The target is a virulence factor domain-containing protein from Alcaligenaceae, or possibly one domain of it: MMYTITLQDPPSDTPERARSDAEHRFQRTLERALGGPENVIAAYRAWQTAEETSEAEMSDEDMAMAKKWFAAASRARNDGLRDLGETEAWFEVRLAK

The starting binder is a nanobody of 124 residues: EVQLVESGGGLVQPGGSLRLSCAASRFEVGLSRLYWVRQAPGKGLEWVSEIRAKSGTTKYPDSVKGRFTISRDNAKNTLYLQMNSLRPEDTAVYYCAARAWDVDSDSDKPGLYRGQGTLVTVSS

Computed backbone of the complex, before any changes:
């Protein structure tokens, strides 16, 4: 139902506002690209499954959702990190029960 | 198109170490399952290492386990293979590979993309 976004490994001394702004940009870009938070969850689940199983075990519909995650997450990472410069930071997505 | 470029190969003595790099473009290394594979002269491709996109879990065959380490640097969009305690039988062309989508293609299935390879020679 719900999910959280956490910026991991930001540059040293990244201000709390900058961290929060990056997380919000990442989330907004995902939700805009995928059509809302429930679609974000569905796409993320499909991508997780694609990473853990062979393509023969996924429906065409689920594989298309995984591709949507792959494309959206790349754009969202770029938007989220736009003010942080070169960094090893990454966004962790966690699904709630 | 997804592109992968290997570097860092060369001549090294048995027992030596070498670090291979793989620069990726047009996809994020953190979103893809990544591999190192190798091809010894006159032989087929052999899987050497894998790193998973989400978990970062690494896997190795027994032939290299404990000697090789796969890693990635998301900021530089680069995959690495650290090779220690090298043996003559490790001589091969090493390729990095990725399971990734071409977001511009009509296919919803990921492809397996491979670079041109970098030669590692382990010899006295």
């Amino acid at each position: 139902m719900m999910y959280t976004i956490t910026l991991q490994d930001p540059p040293s001394d990244t201000p709390e506002r900058a961290r929060s702004d990056a997380e919000h940009r990442f989330q907004r870009t995902l939700e805009r690209a995928l059509g809302g938070p429930e679609n974000v969850i569905a796409a993320y689940r499909a991508w997780q499954t694609a990473e853990e199983t062979s393509e023969a075990e996924m429906s065409d519909e689920d594989m298309a959702m995984a591709k949507k995650w792959f494309a959206a997450a790349s754009r969202a990472r770029n938007d989220g990190l736009r003010d942080l410069g070169e960094t090893e930071a990454w966004f962790e997505v966690r699904l709630a029960k | 198109e997804v592109q992968l470029v290997e570097s860092g190969g060369g001549l090294v003595q048995p027992g030596g170490s070498l670090r291979l790099s793989c620069a990726a473009s047009r996809f994020e290394v953190g979103l893809s399952r990544l591999y190192w594979v190798r091809q010894a002269p006159g032989k087929g491709l052999e899987w050497v290492s894998e790193i998973r996109a989400k978990s970062g879990t690494t896997k190795y065959p027994d032939s290299v386990k404990g000697r090789f380490t796969i890693s990635r640097d998301n900021a530089k969009n680069t995959l690495y293979l650290q090779m220690n305690s090298l043996r003559p039988e490790d001589t091969a062309v090493y390729y990095c590979a990725a399971r990734a989508w071409d977001v511009d293609s009509d296919s919803d299935k990921p492809g397996l993309y491979r670079g041109q390879g970098t030669l590692v020679t382990v010899s006295s």

Each chain is numbered sequentially, with no antibody numbering scheme. The target site is largely helical, with a nonpolar patch around Trp47 and Phe70 bordered by the acidic Glu51, Glu52 and Glu55. All three binding loops of the nanobody, CDR1, CDR2 and CDR3, reach it. The structures and binding outcomes here come from a prediction model, and none is measured. Each trial edits the template, meaning the best binder so far, and is judged against it.

Trial 1 puts glutamate in place of both Leu31 in CDR1 and Arg99 in CDR3. The leucine rests on target Phe70, Ala73 and Ser74, while the arginine forms a salt bridge with target Glu55. The pair comes out far behind in the prediction, with no reliable placement of the binder. Burying a charge or bringing one to the acidic border could each be responsible.

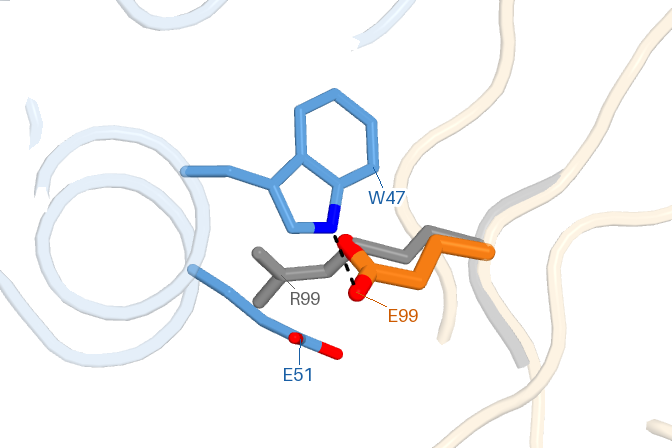
Glutamate (orange) in place of Arg99 (gray), with target Trp47 and Glu51 (blue) and the old binder overlaid on the new pose. Each close-up shows one of several predicted models, with close polar atoms joined by dashes; some don't hold up in repeat predictions, and the text doesn't count them.

Trial 2 puts phenylalanine in place of both Glu28 and Leu31 in CDR1. The glutamate touches target Ser74 and pairs with Arg77, and the leucine lies on the nonpolar patch. The edits are predicted to boost binding, and both enter the template. Binder Phe28 lies against target Arg77 and Trp90, and binder Phe31 against target Trp69, Phe70 and Ala73. In the nanobody framework, Lys76 gains a salt bridge to target Glu88. The broad rings probably cover this surface better, though neither can be credited separately.

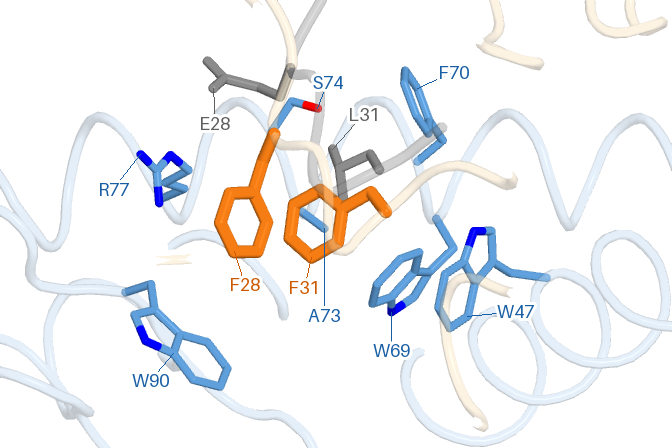
Phenylalanine in place of Glu28 and Leu31, with target Trp47, Phe70, Arg77 and Trp90.

Trial 3 tests tyrosine in place of Phe31, which touches target Trp69, Phe70 and Ala73 and hydrogen-bonds through its backbone to target Trp47. The variant is inferior by the score. Tyrosine keeps those contacts, but binder Lys76 loses its salt bridge and binder Trp101 leaves target Met63. The added hydroxyl may be hard to accommodate in nonpolar surroundings.

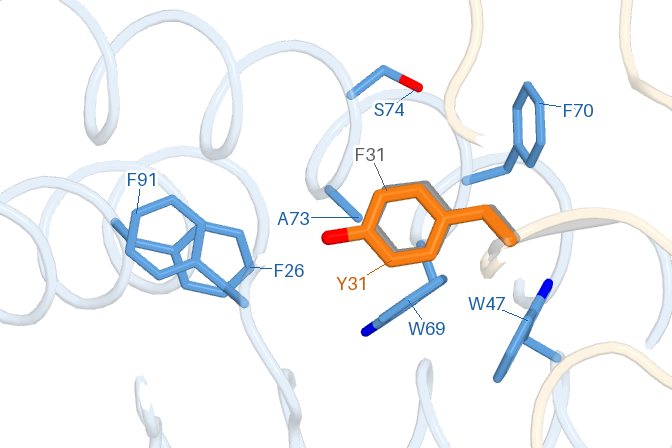
Tyrosine in place of Phe31, with target Trp47, Trp69, Phe70 and Ala73.

Trial 4 puts phenylalanine in place of Ser32, a CDR1 residue that only grazes target Glu51 and Phe70. By the model, this design is far less likely to bind. The new ring reaches target Phe70, but binder Phe31 loses that contact and its backbone bond to target Trp47, while binder Phe28 leaves target Arg77. The extra bulk seems to displace its neighbors.

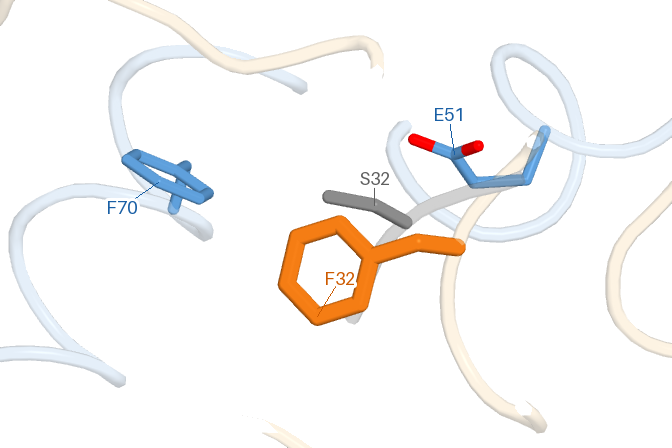
Phenylalanine in place of Ser32, beside target Glu51 and Phe70.

Trial 5 combines threonine in place of Ala53 in CDR2 with arginine in place of Val103 in CDR3. The alanine sits against target Trp47 and Glu51, the valine against target Phe70 and Ala71. The prediction puts the pair far behind and settles on no dependable pose. Crowding by threonine and a charge on nonpolar surface are both plausible causes.

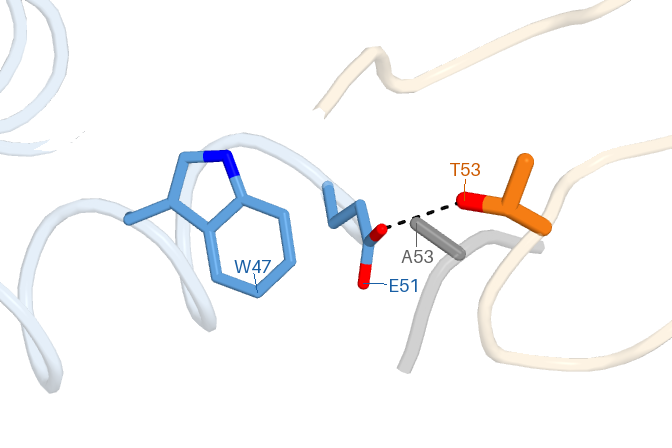
Threonine in place of Ala53, with target Trp47 and Glu51.

Trial 6 puts valine in place of Phe27, which only brushes target Phe70, and tyrosine in place of Phe31 on the nonpolar patch. These CDR1 edits are predicted to diminish binding. Both positions keep their contacts, which leaves the loss unexplained, although the tyrosine alone is unfavorable in trial 3.

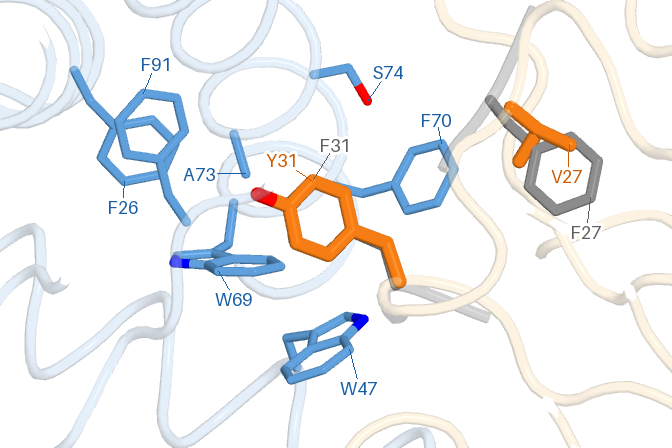
Valine in place of Phe27 and tyrosine in place of Phe31, with target Trp47, Trp69 and Phe70.

Trial 7 tests tyrosine in place of Lys109, a CDR3 residue in marginal contact with target Met63. The design comes out about level, and the template stays. The tyrosine leans on Met63 and hydrogen-bonds to target Asp60, so added contacts at this edge apparently count for little.

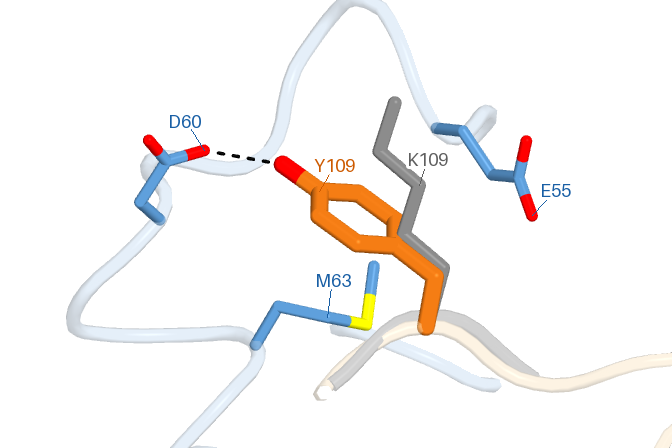
Tyrosine in place of Lys109, with target Glu55, Asp60 and Met63.

Trial 8 puts tyrosine in place of Val103, which rests on target Phe70 and Ala71. The result is far inferior by the score. Tyrosine retains only Ala71, and the links from binder Lys76 to target Glu88 and from binder Trp101 to target Met63 disappear. The ring is probably too large for the space valine fills.

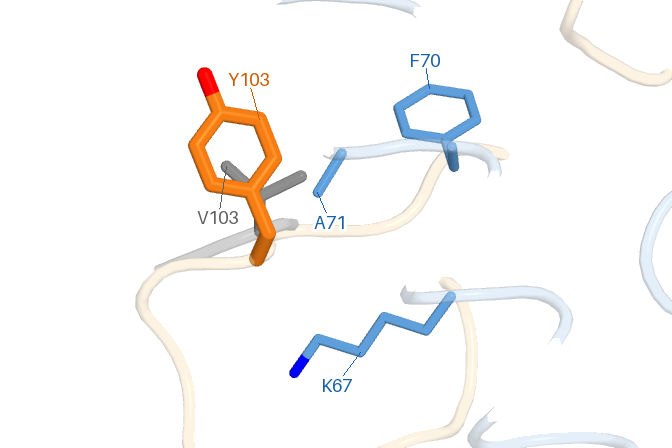
Tyrosine in place of Val103, with target Lys67, Phe70 and Ala71.

Trial 9 tries isoleucine in place of Phe31, whose ring meets target Trp69, Phe70 and Ala73. The model finds this variant less likely to bind. Isoleucine touches target Trp47 and Phe70 but misses Trp69 and Ala73, and binder Phe28 and Asn74 both lose target Trp90. A shorter, branched side chain seems unable to span the patch as the ring does.

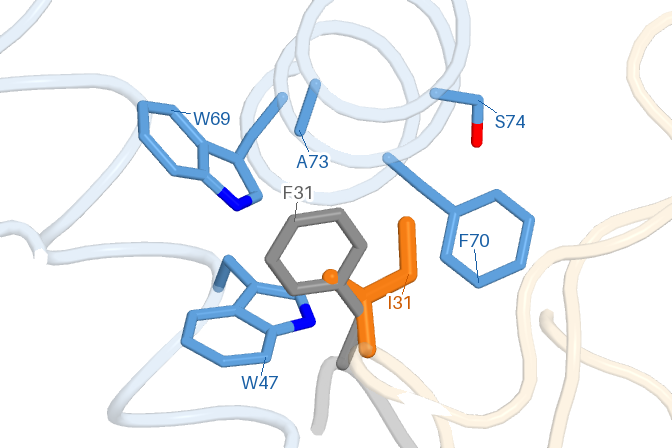
Isoleucine in place of Phe31, with target Trp47, Trp69, Phe70 and Ala73.

Trial 10 puts tryptophan in place of Lys54, a CDR2 residue lying against target Trp47. The edit comes out behind in the prediction. Tryptophan keeps Trp47, adds target Gln48 and hydrogen-bonds to target Tyr44, while binder Ala75 loses target Glu88. Fitting so large a ring may cost more than its contacts return.

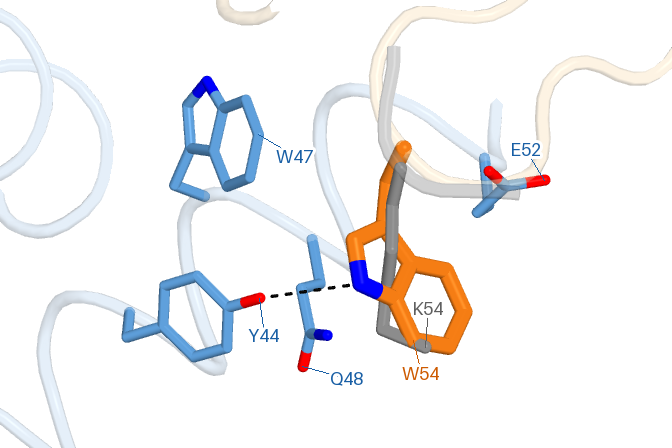
Tryptophan in place of Lys54, with target Tyr44, Trp47 and Gln48.

Trial 11 tests isoleucine in place of Val103, on target Phe70 and Ala71. Predicted binding is essentially unchanged, and valine is retained. Isoleucine makes the same contacts, suggesting that one more carbon fits here but adds nothing.

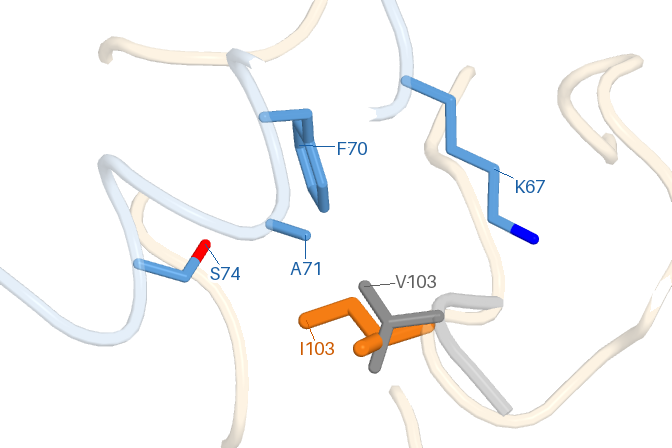
Isoleucine in place of Val103, with target Phe70 and Ala71.

Trial 12 puts serine in place of Lys54, the neighbor of target Trp47. This design is superior by the score and becomes the template. Serine still touches Trp47 and also hydrogen-bonds to target Gln48. Taken with trial 10, this suggests that a small polar residue fits better than a long or bulky one.

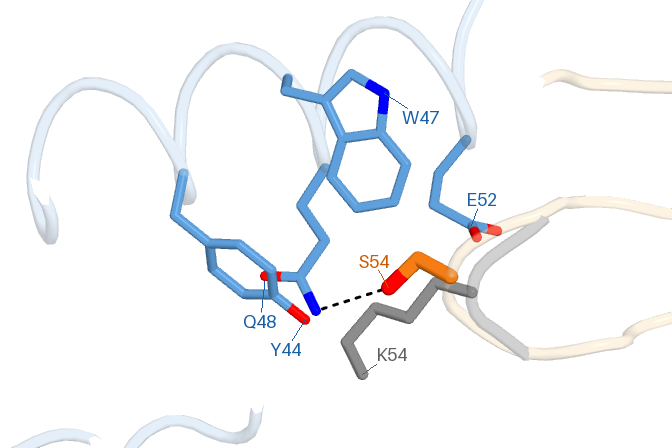
Serine in place of Lys54, with target Tyr44, Trp47 and Gln48.

Trial 13 tries alanine in place of Arg99, which bonds to the backbone of target Ala50 and forms salt bridges with target Glu51 and Glu55. The score hardly moves, and the template keeps arginine. Alanine makes no lasting contact, while binder Asp108 gains target Met63. The salt bridges may barely repay the cost of taking their charges out of water.

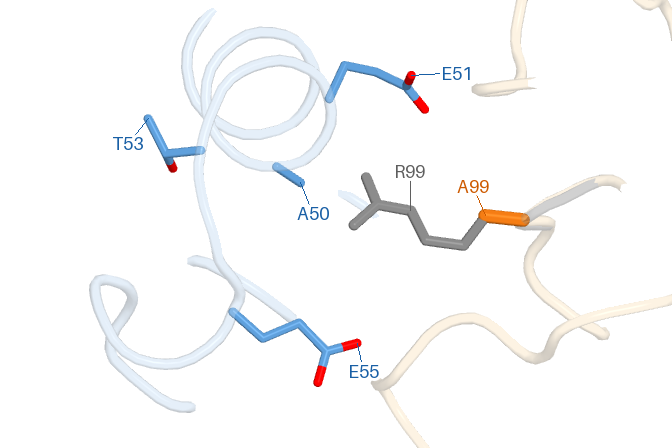
Alanine in place of Arg99, with target Ala50, Glu51 and Glu55.

Trial 14 puts isoleucine in place of Arg99 at the acidic border, and aspartate in place of Ser105, a CDR3 residue whose backbone bonds to target Lys67. Together they are predicted to diminish binding sharply. Isoleucine finds no stable partner, aspartate keeps the backbone bond, and binder Trp101 loses target Met63. Since alanine can replace the arginine, the likelier cause is isoleucine's branched shape, the new negative charge, or both.

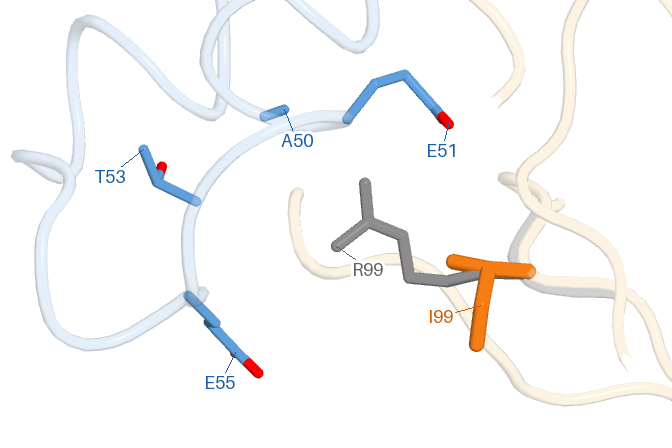
Isoleucine in place of Arg99, with target Ala50, Glu51 and Glu55.

Trial 15 combines serine in place of Arg33 in CDR1 with tyrosine in place of Asp108 in CDR3. The arginine hydrogen-bonds to the target backbone at Ala50, Glu51 and Thr53, and the aspartate touches target Ala64. By the model the variant is much less likely to bind, and its pose is uncertain. Arginine is well suited to capping the free carbonyls at a helix end, so its removal is a reasonable suspect, but the tyrosine may share the blame.

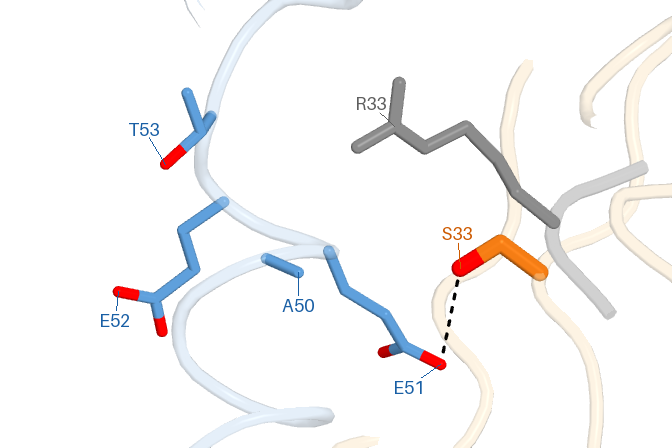
Serine in place of Arg33, with target Ala50, Glu51 and Thr53.

Trial 16 puts isoleucine in place of Phe28, which lies on target Arg77 and Trp90, and histidine in place of Ala53, which meets target Trp47 and Glu51. The pair falls far behind in the prediction. Isoleucine trades Trp90 for target Ser74, and histidine keeps only Trp47. Binder Ser54 loses target Trp47 and Gln48, and binder Arg33 loses its bond to target Ala50. Histidine may push CDR2 away, though the effects of the two edits cannot be separated.

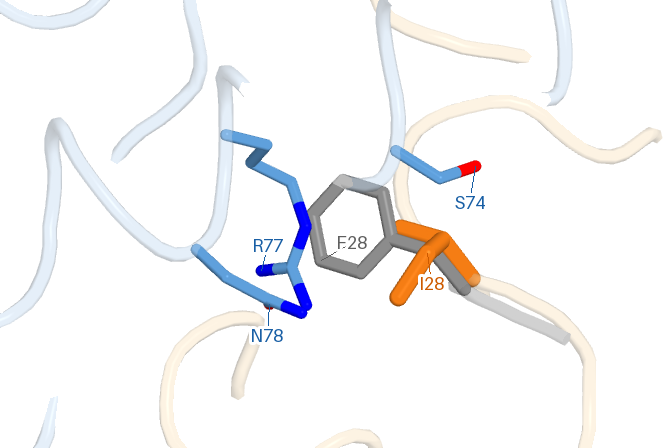
Isoleucine in place of Phe28, with target Ser74, Arg77 and Asn78 and the old binder overlaid on the new pose.

Trial 17 tests tyrosine in place of Phe28, on target Arg77 and Trp90, together with tryptophan in place of Arg33, which holds the target backbone. The design is greatly inferior by the score and yields no trustworthy pose. Tryptophan cannot reproduce arginine's fan of hydrogen bonds, a possible explanation that the accompanying edit again leaves unproven.

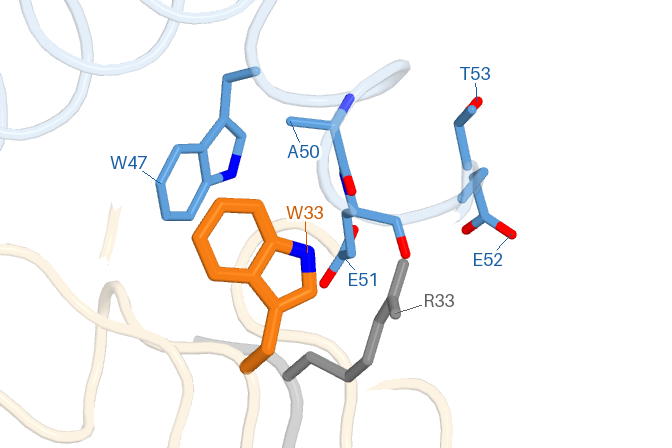
Tryptophan in place of Arg33, with target Trp47, Ala50, Glu51 and Thr53.

Trial 18 puts aspartate in place of Ser55, a CDR2 residue that hydrogen-bonds to target Glu52 through both backbone and side chain. The edit comes out ahead in the prediction and joins the template. Its own contacts do not explain this, since aspartate gives up those bonds and sits near the like charge of Glu52. However, binder Arg52, Ala53 and Ser54 all gain interactions with target Glu51, while that serine loses its bond to target Gln48. The loop may have settled into a better position.

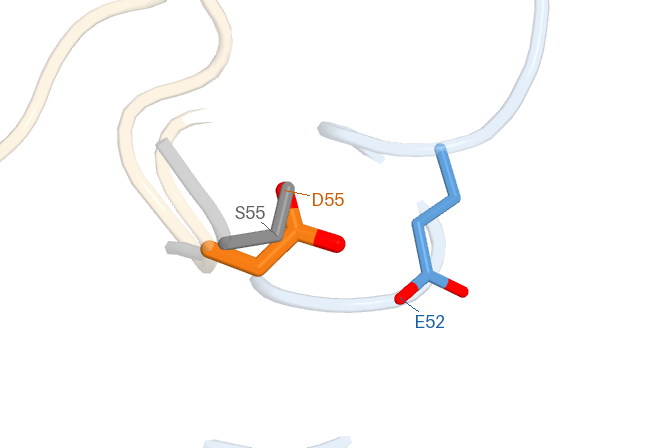
Aspartate in place of Ser55, beside target Glu52.

Trial 19 tries valine in place of Ala53, which rests on target Trp47 and bonds through its backbone to target Glu51. Predicted binding drops steeply, and the model cannot place the binder with confidence. There is probably room for little more than a methyl group, consistent with the paired trials that put threonine and histidine here.

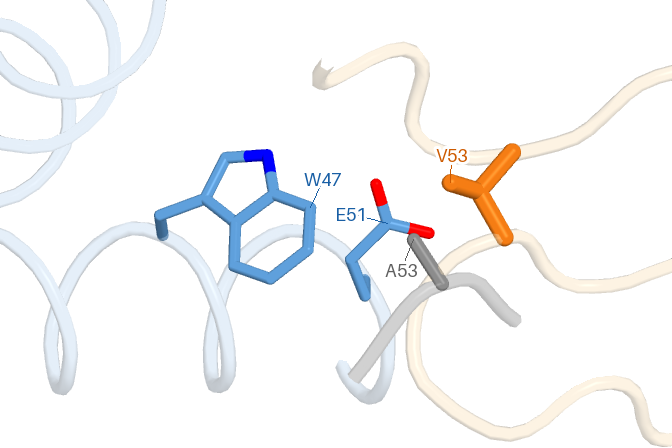
Valine in place of Ala53, with target Trp47 and Glu51.

The best design overall is that of trial 18, with phenylalanine in place of Glu28 and Leu31, serine in place of Lys54 and aspartate in place of Ser55. By the model it is far more likely to bind than the starting nanobody, and its interface is confidently predicted.

Its sequence is: EVQLVESGGGLVQPGGSLRLSCAASRFFVGFSRLYWVRQAPGKGLEWVSEIRASDGTTKYPDSVKGRFTISRDNAKNTLYLQMNSLRPEDTAVYYCAARAWDVDSDSDKPGLYRGQGTLVTVSS

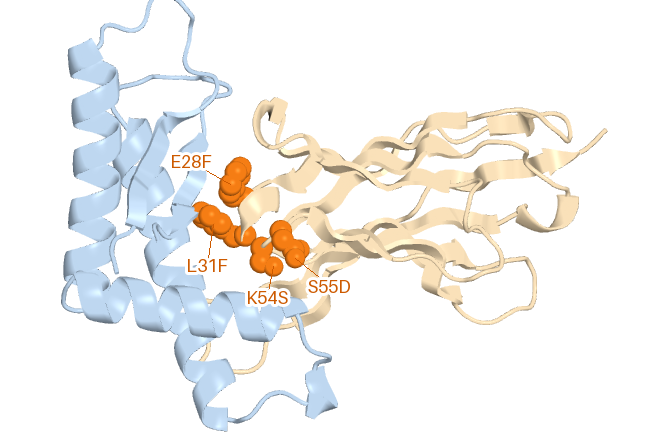
The whole final complex, with the target pale blue, the binder pale orange and the side chains that differ from the start as orange spheres.

Against this target, the predictions favor close nonpolar coverage of the surface around Trp47 and Phe70. On the binder, that means phenylalanine at 31 in preference to tyrosine or isoleucine, accompanied by phenylalanine at 28 reaching target Arg77 and Trp90. Binder position 103 suits valine or isoleucine, beside the unedited Trp101, which spans the patch. At the acidic border, the favored binder has alanine at 53, a small polar serine at 54 and aspartate at 55. It also keeps Arg33 on the target backbone, although that arginine is tested only in paired edits.

The predictions disfavor enlarging binder Ala53 and placing bulky rings at binder positions 32, 54 or 103. They are largely indifferent to the salt bridges of binder Arg99 and to extra contacts from position 109. What they appear to reward is a side chain sized to its space, one that lets its neighbors stay seated on the target.